Binding a Pseudomonas antitoxin with a nanobody

A tyrosine ends the target chain, offering a binder a broad aromatic ring, a hydroxyl and backbone atoms that can form hydrogen bonds. The target is a Pseudomonas antitoxin Xre/MbcA/ParS-like toxin-binding domain-containing protein, and the binder is a 124-residue nanobody. Every structure here is a computer model, and every effect on binding is predicted from those models rather than measured.

The target sequence is: MGSPLQPGLWSIGPNLSPTAECLSRQYQAYLERRDLILIKATNVFGSSDLVAEWFIKPARGLDYRPPCSVIMDNHDYKLVYEYLDRIEYGVY

The starting nanobody is: EVQLLESGGGEVQPGGSLRLSCAASGFTGHILKMSWYRQAPGKQREWVSTINVFGFTKYAESVKGRFTISRDNAKNTLYLQMSSLRAEDTAVYYCATLNLTKDSDGGFKDETYWGQGTLVTVKP

Structure prediction before any mutation:
Amino acid sequence: MGSPLQPGLWSIGPNLSPTAECLSRQYQAYLERRDLILIKATNVFGSSDLVAEWFIKPARGLDYRPPCSVIMDNHDYKLVYEYLDRIEYGVY
Amino acid sequence: EVQLLESGGGEVQPGGSLRLSCAASGFTGHILKMSWYRQAPGKQREWVSTINVFGFTKYAESVKGRFTISRDNAKNTLYLQMSSLRAEDTAVYYCATLNLTKDSDGGFKDETYWGQGTLVTVKP
């Protein structure tokens, strides 16, 4: 097993464990935002397969950003949540 | 393009019943919810009822217990069964859908489509 050439979330051997990024407060907060959005989207769209595709593709309602990218920012994550609320509860 | 065609409107006496239909054609993407709206002369369009992808329904307070929304998923057709009709139910009734569609670049967008409306007249 060799070290990856790209800087990343993991390393190999002594002093090479990738656990610090996996356990980081930022990464854990991202996972929490992701889980909340996936649950809410499934309740709105009705299909986990559709949600999985939607989550990684650009969305016009999110300024052509994928939902997975938007929720990396703790401030912007609310934009995805509010978008889903508008679909679920909005009057057109 | 998506087209919504309402039918079933007409004249009825107070206490009477009508069933409205809305046939969707030219559908692309996924219908997320379907709704009925109505507009009486000189008034703003108002929401009547919605049915979502799970079949859960919601109603405006003014129509609860008298109107029933339903959907035939195989035909992409929305219905509104109206009972115990009153003069204040007189309006043009519109079908609307909110769809999640893909654009040509493979991205997602939500779009609202409206029908042309069907007139319901409840005689005084």

Numbering is sequential along each chain, not by an antibody scheme. The nanobody's framework meets that tyrosine, target Y92, while its binding loops, CDR1 to CDR3, spread over nearby helices and loops. Each variant is made from the best design so far, called the baseline, and compared with it.

Could L100->Y and G107->M, both in CDR3, boost predicted binding? Binder L100 rests against target F45 and L50, while G107 only grazes target P58. No, predicted binding falls sharply, and the baseline stands. The variant has no reliable modelled placement, so its contacts cannot be read. Tyrosine may crowd the hydrophobic patch, but either mutation could be responsible.

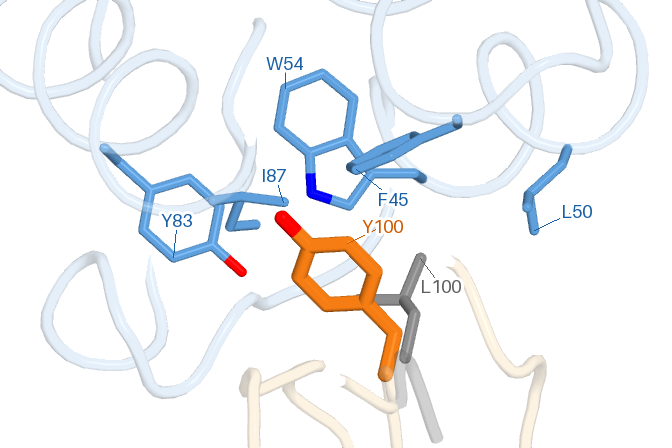
L100->Y is overlaid on the earlier design's pose, with the old side chain gray, the new one orange, and target F45, L50, W54, Y83 and I87 blue. Here and below, any dashes link polar atoms that lie close in one sampled model; the discussion ignores those that don't recur across predictions.

Does F54->R in CDR2 make the modelled association less stable? The phenylalanine lies against target N43 and G46. No, association is predicted to become more stable, and R54 joins the baseline. Arginine stays against N43 and forms a hydrogen bond to its backbone. This polar spot probably suits a side chain that can donate hydrogen bonds, which phenylalanine cannot.

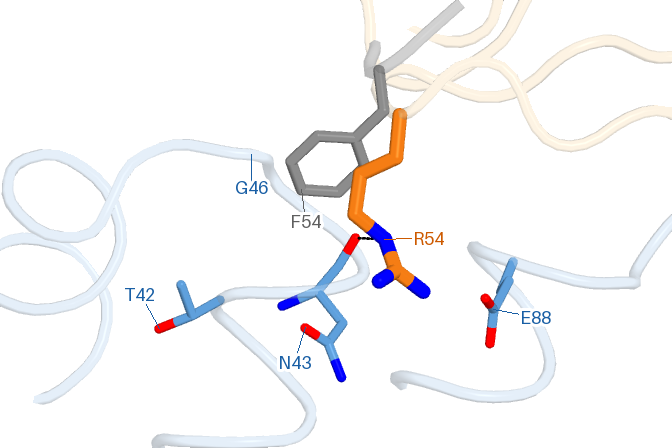
F54->R is shown with target T42, N43, G46 and E88.

Would G106->N in CDR3 be expected to mature affinity, that is, to tighten binding? The glycine only brushes target K57. No, predicted affinity stays flat, and glycine remains. Asparagine makes only glancing contact with target K57 and P58, apparently too little to matter.

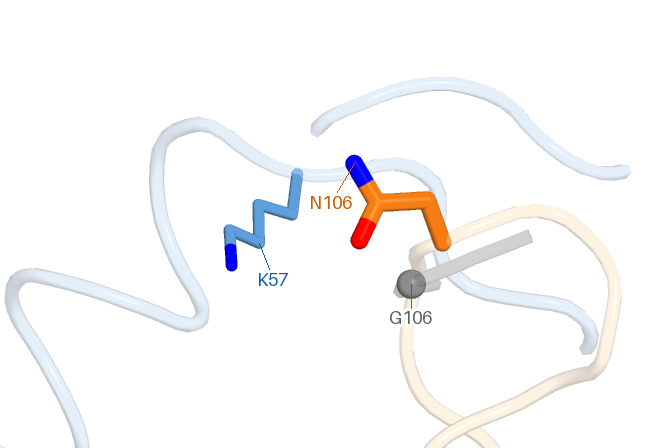
G106->N is shown beside target K57.

Could L98->G in CDR3 strengthen the modelled hold on the target? In the baseline, the leucine leans on target I87. No, it is predicted to reduce binding, so leucine stays. Glycine has no lasting contact with the target. Hydrogen bonds appear from binder K33 to the target R86 backbone and from binder N52 to target E88 and Y89, but they seem not to repay the lost hydrophobic packing.

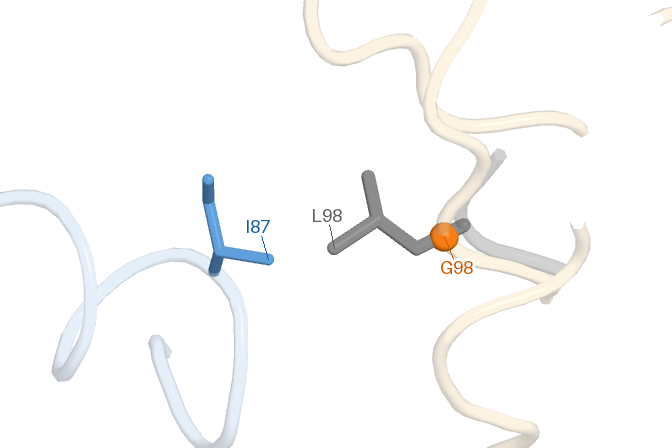
L98->G is shown beside target I87.

Does pairing H30->F in CDR1 with L98->Y destabilize the modelled complex? The histidine touches target L50, and the leucine touches target I87. Yes, predicted stability drops, and neither mutation is kept. Both new rings retain those partners, but binder D110 loses contact with target I87, and binder W114 with target Y92. Added bulk may disturb the neighbors, though the two mutations' effects cannot be separated.

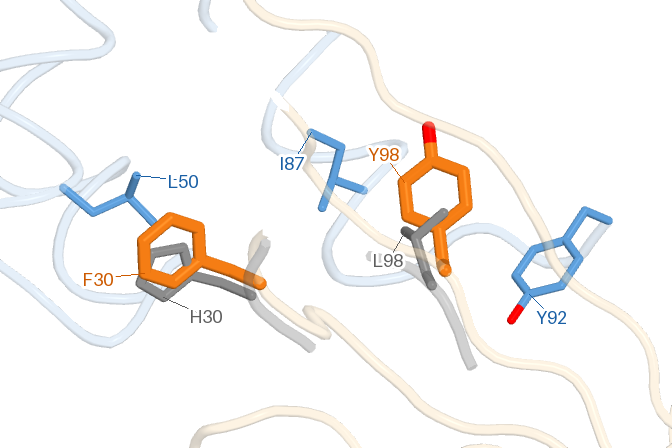
H30->F and L98->Y appear with target L50, I87 and Y92.

Would H30->M count as affinity maturation in the model? It replaces the same CDR1 histidine that sits against target L50. No, it erodes predicted affinity, and histidine stays. Methionine still touches L50, so the contacts do not explain the loss.

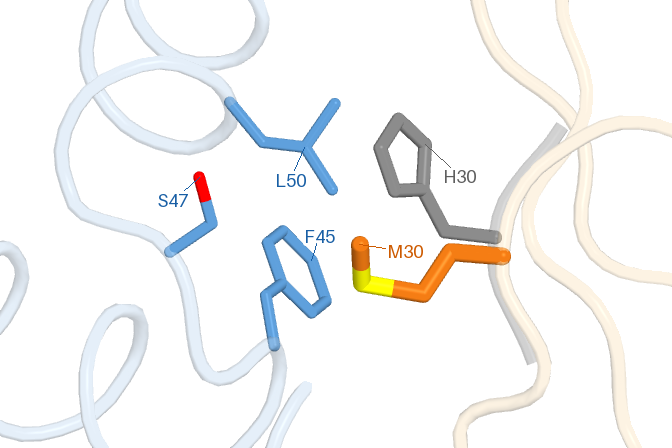
H30->M is shown with target F45, S47 and L50.

Could T112->L in CDR3 boost computed binding? In the baseline, the threonine hardly reaches target Y92. Yes, binding is predicted to improve, and L112 is carried forward. Leucine now packs against the tyrosine, probably because a longer, nonpolar side chain covers the ring better.

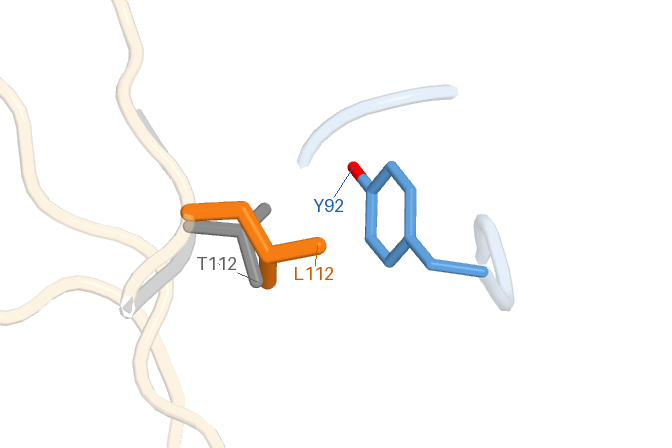
T112->L is shown beside target Y92.

Do K33->S in CDR1 and G107->F in CDR3 make the predicted association less stable? The lysine hydrogen-bonds to the backbone of target I87 and G90, while the glycine skims target P58. Yes, the modelled association becomes far less stable, and both are dropped. S33 touches target Y89 without those bonds, and F107 meets target P58 and Y64. Binder T50 and N52 gain contacts with target Y89 and E88, respectively, but framework Y37 loses its hold on target Y92. Losing the lysine's bonds is a plausible cause, although this pair does not isolate it.

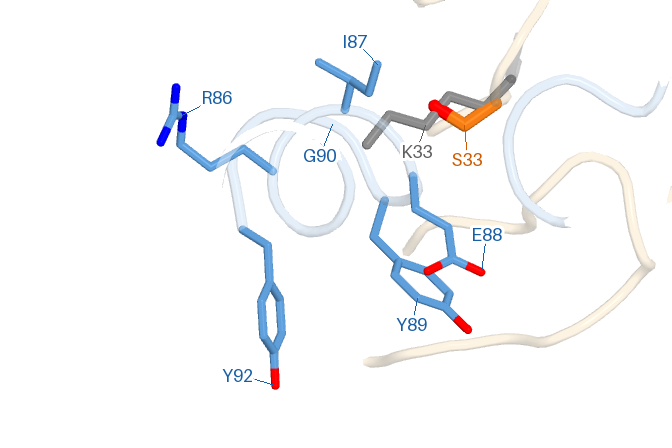
K33->S is shown with target R86 through G90 and Y92.

Would L32->I in CDR1 raise predicted affinity? The leucine nestles against target F45 and I87. No, computed affinity stays flat, and the baseline is unchanged. Isoleucine keeps both partners, suggesting that this hydrophobic patch accepts either shape at the same size.

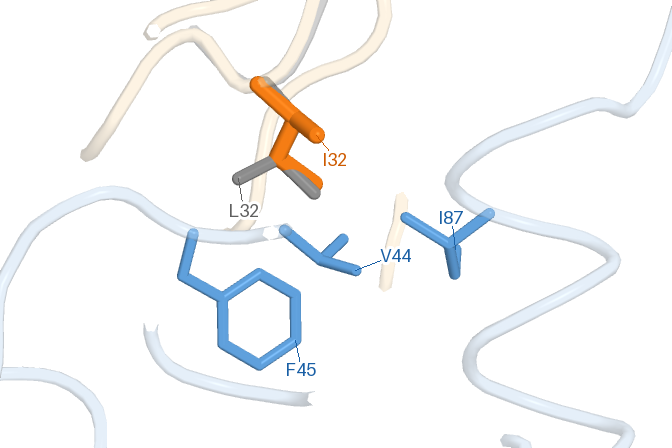
L32->I is shown with target V44, F45 and I87.

Could T101->V and G107->T, both in CDR3, boost modelled binding? Binder T101 has no consistent target contact, and G107 only grazes target P58. Yes, predicted binding rises, and both enter the baseline. V101 still makes no lasting contact, whereas T107 lies against target P58, A59 and Y64. Elsewhere, binder R54 gains a hydrogen bond to target N43, the backbone of binder D110 bonds to target R60, and binder K102 packs against target E53 and is no longer near the positive target K57. Fuller packing at position 107 is a reasonable explanation, but V101 might help by shaping the loop.

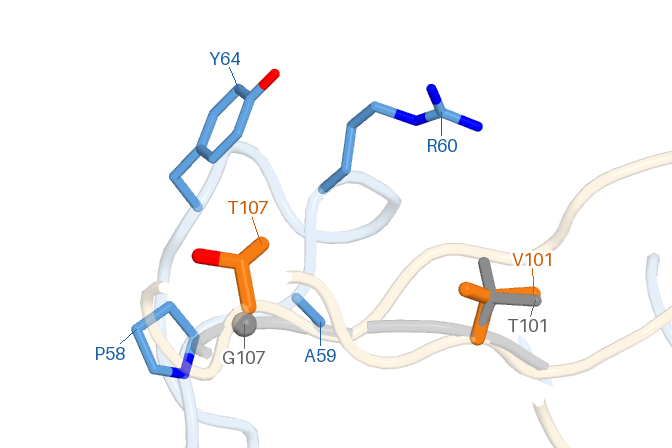
G107->T and T101->V appear with target P58, A59, R60 and Y64.

Does combining L32->Y in CDR1 with R54->L in CDR2 loosen the modelled complex? The leucine contacts target F45 and I87, and the arginine both touches and hydrogen-bonds to target N43. Yes, predicted stability falls steeply, and the pair is set aside. No dependable binding arrangement emerges. Crowding at position 32 and a lost hydrogen bond at position 54 are both possible, but neither can be confirmed.

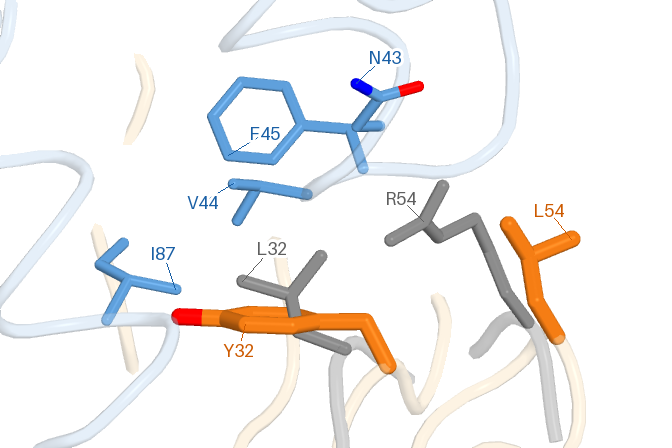
L32->Y and R54->L are overlaid on the earlier design's pose, with target N43, V44, F45 and I87.

Would K109->S in CDR3 be expected to mature affinity? The lysine lies against target R60, bringing positive charges together. No, predicted affinity stays flat, so lysine remains. Serine touches R60 without the repulsion, and binder L100 gains contact with target W54. However, hydrogen bonds from binder K33 to target E88 and binder D110 to R60 disappear, as does the contact of binder W114 with target Y92. The gains and losses may cancel.

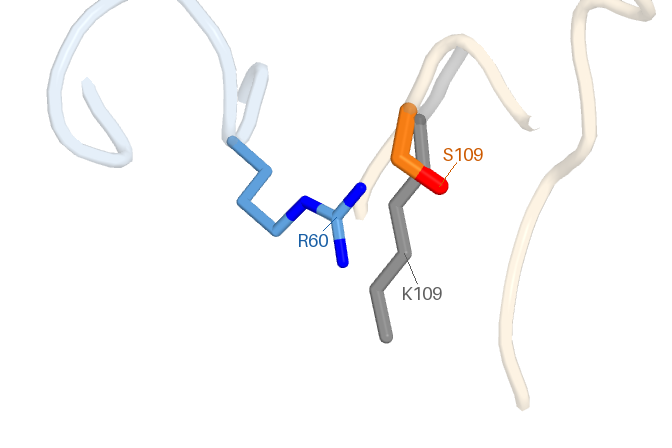
K109->S is shown beside target R60.

Could K58->W in CDR2 and E111->D in CDR3 strengthen predicted binding? The lysine rests on target Y89, and the glutamate forms a salt bridge, a pairing of opposite charges, with target R60. No, modelled binding stays level, and neither is adopted. Aspartate preserves the bridge, and tryptophan touches target E88 as well as Y89. Binder N52 also reaches E88, while binder R54 loses its hydrogen bond to target N43, perhaps offsetting the added packing.

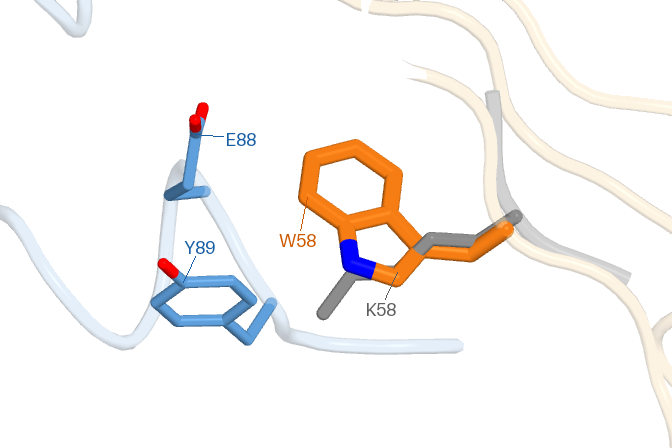
K58->W is shown with target E88 and Y89.

Does L112->N in CDR3 make the computed association less stable? The leucine sits against target Y92. Yes, association is predicted to weaken, and leucine stays. Asparagine still touches Y92, while binder K33 loses its bond to the target E88 backbone. Since leucine outranks both threonine and asparagine here, the ring probably prefers a nonpolar neighbor.

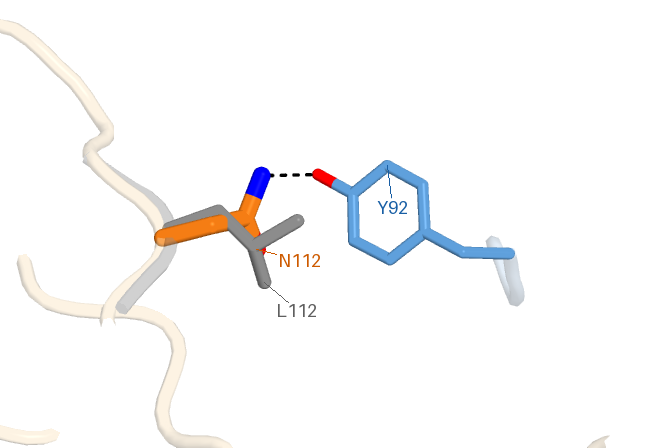
L112->N is shown beside target Y92.

Would K33->R in CDR1 together with K109->S in CDR3 mature affinity in the model? Binder K33 bonds to the backbone of target I87, E88 and G90, and K109 lies beside the like-charged target R60. No, the pair erodes predicted affinity and is discarded. Arginine spreads over target I87 through G90 but bonds only to I87. Binder T50 and N52 gain contacts with target Y89, while framework Y37 and W47 release target Y92 and V91, respectively. Because K109->S alone makes little difference, arginine is the likely cause. As the serine variant also suggests, lysine's compact charged tip seems to fit this stretch of backbone especially well.

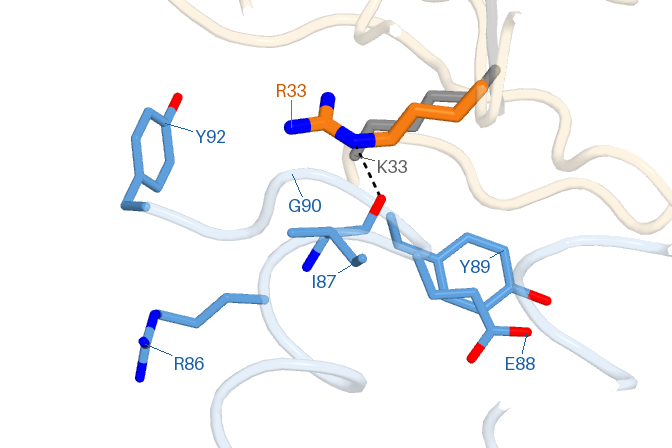
K33->R is shown with target R86 through G90 and Y92.

Could K58->F in CDR2 boost computed binding? The lysine contacts target Y89. No, binding is expected to stay level, and the baseline holds. Phenylalanine keeps that contact, while binder R54 loses its hydrogen bond to target N43. As in the tryptophan variant, an aromatic ring here brings no evident advantage.

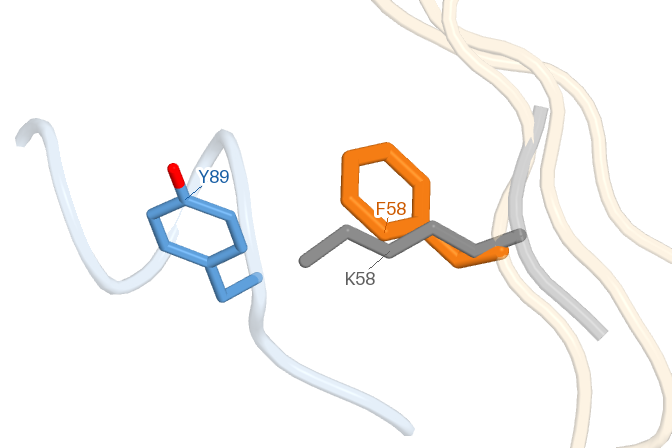
K58->F is shown beside target Y89.

Does L98->W in CDR3 destabilize the predicted complex? The leucine rests against target I87. Yes, the modelled association becomes far less stable, and leucine is retained. Tryptophan reaches both I87 and target Y92, but binder W114 loses Y92 and binder E111 loses its salt bridge with target R60. Binder K33 now presses on I87 and trades its backbone bond with target E88 for one with R86. Taken with the glycine and tyrosine variants, this suggests a space that needs filling but cannot comfortably hold a ring.

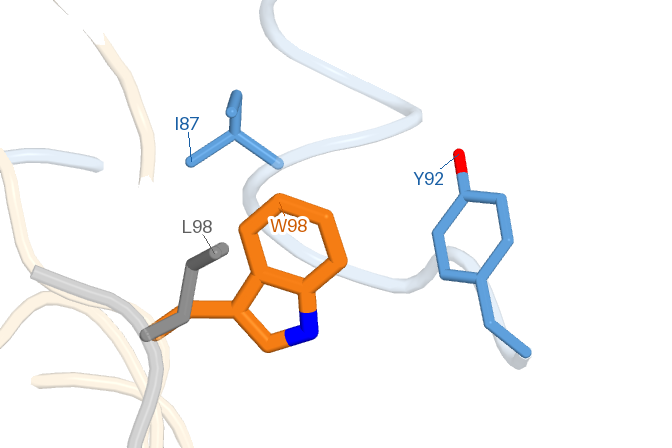
L98->W is shown with target I87 and Y92.

Would G106->A in CDR3 improve modelled affinity? The glycine lightly brushes target K57 and P58. No, predicted affinity stays flat, and glycine remains. Alanine does settle against K57, but together with the asparagine result, this suggests a peripheral position that contributes little.

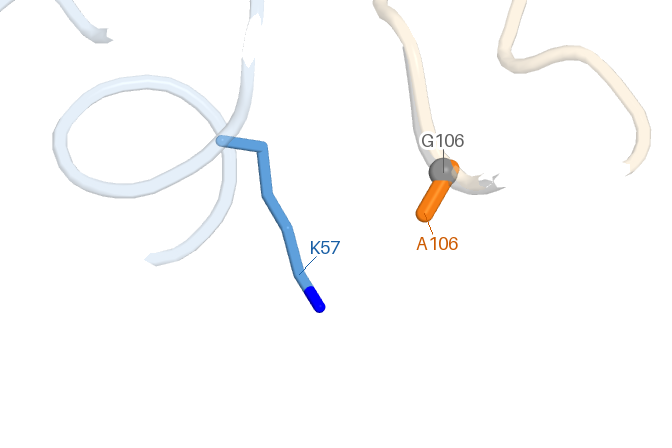
G106->A is shown beside target K57.

Could F108->Y in CDR3 boost predicted binding? The phenylalanine sits among target L50, E53, W54 and K57, and its backbone hydrogen-bonds to that of target P58 and R60. No, computed binding stays level, and phenylalanine is kept. Tyrosine preserves these contacts and adds a hydrogen bond to E53, while binder R54 loses its bond to target N43. The new bond may merely repay that loss, or the cost of taking a hydroxyl out of water.

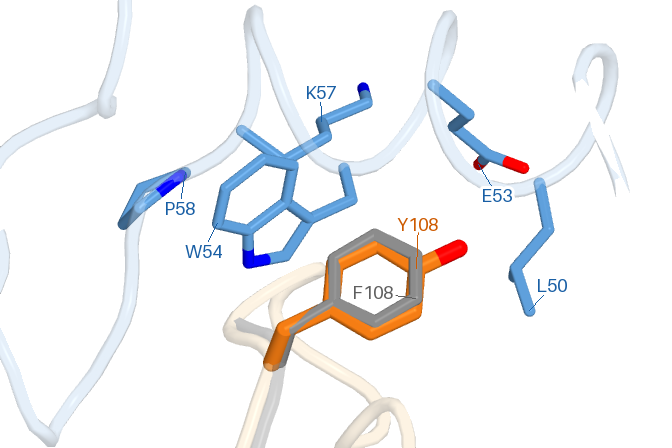
F108->Y is shown with target L50, E53, W54, K57 and P58.

The best design overall carries F54->R, T101->V, G107->T and T112->L. It ranks far above the start in predicted binding, and its interface is modelled with confidence.

Its sequence is: EVQLLESGGGEVQPGGSLRLSCAASGFTGHILKMSWYRQAPGKQREWVSTINVRGFTKYAESVKGRFTISRDNAKNTLYLQMSSLRAEDTAVYYCATLNLVKDSDGTFKDELYWGQGTLVTVKP

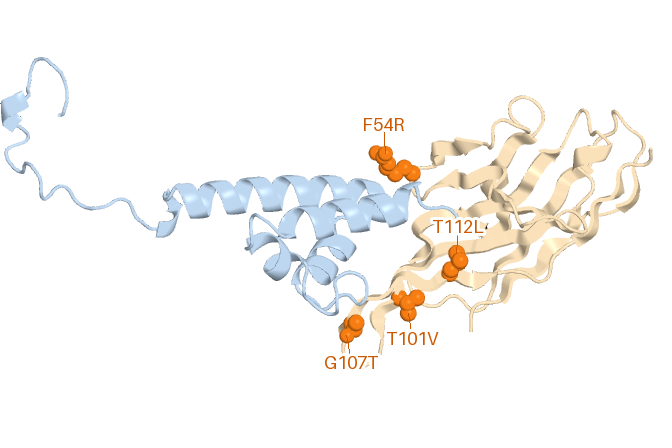
The whole final complex shows the target in pale blue and the binder in pale orange, with side chains that differ from the start as orange spheres.

The predictions favor a binder that encloses the end of the target chain. Target Y92 is held by framework Y37 and W114 and by a nonpolar side chain at binder position 112, with leucine the best tried. Nearby, the models prefer lysine at binder position 33 to bond with the backbone of target I87, E88 and G90, and leucine at 98 to cover I87. Medium-sized aliphatic residues at binder positions 32 and 100 meet the hydrophobic surface around target F45, and histidine at 30 is the best option tried beside target L50.

Across the rest of the site, the favored binder offers a hydrogen-bond donor such as arginine at 54 for target N43, an aromatic ring at 108, and an acidic residue at 111 for target R60. It also has threonine at 107, whose benefit is seen only alongside valine at 101. Binder K102 and D110 supply polar contacts with target E53 and Y83, though no variant tests them, while positions 58, 106 and 109 appear tolerant.

The predictions argue against glycine or large rings at binder position 98, polar residues at 112 and replacing K33. Less certainly, since the evidence comes from paired mutations, they also discourage tyrosine at 32 or 100 and leucine at 54. They favor side chains that fit the available space while leaving their neighbors' contacts in place.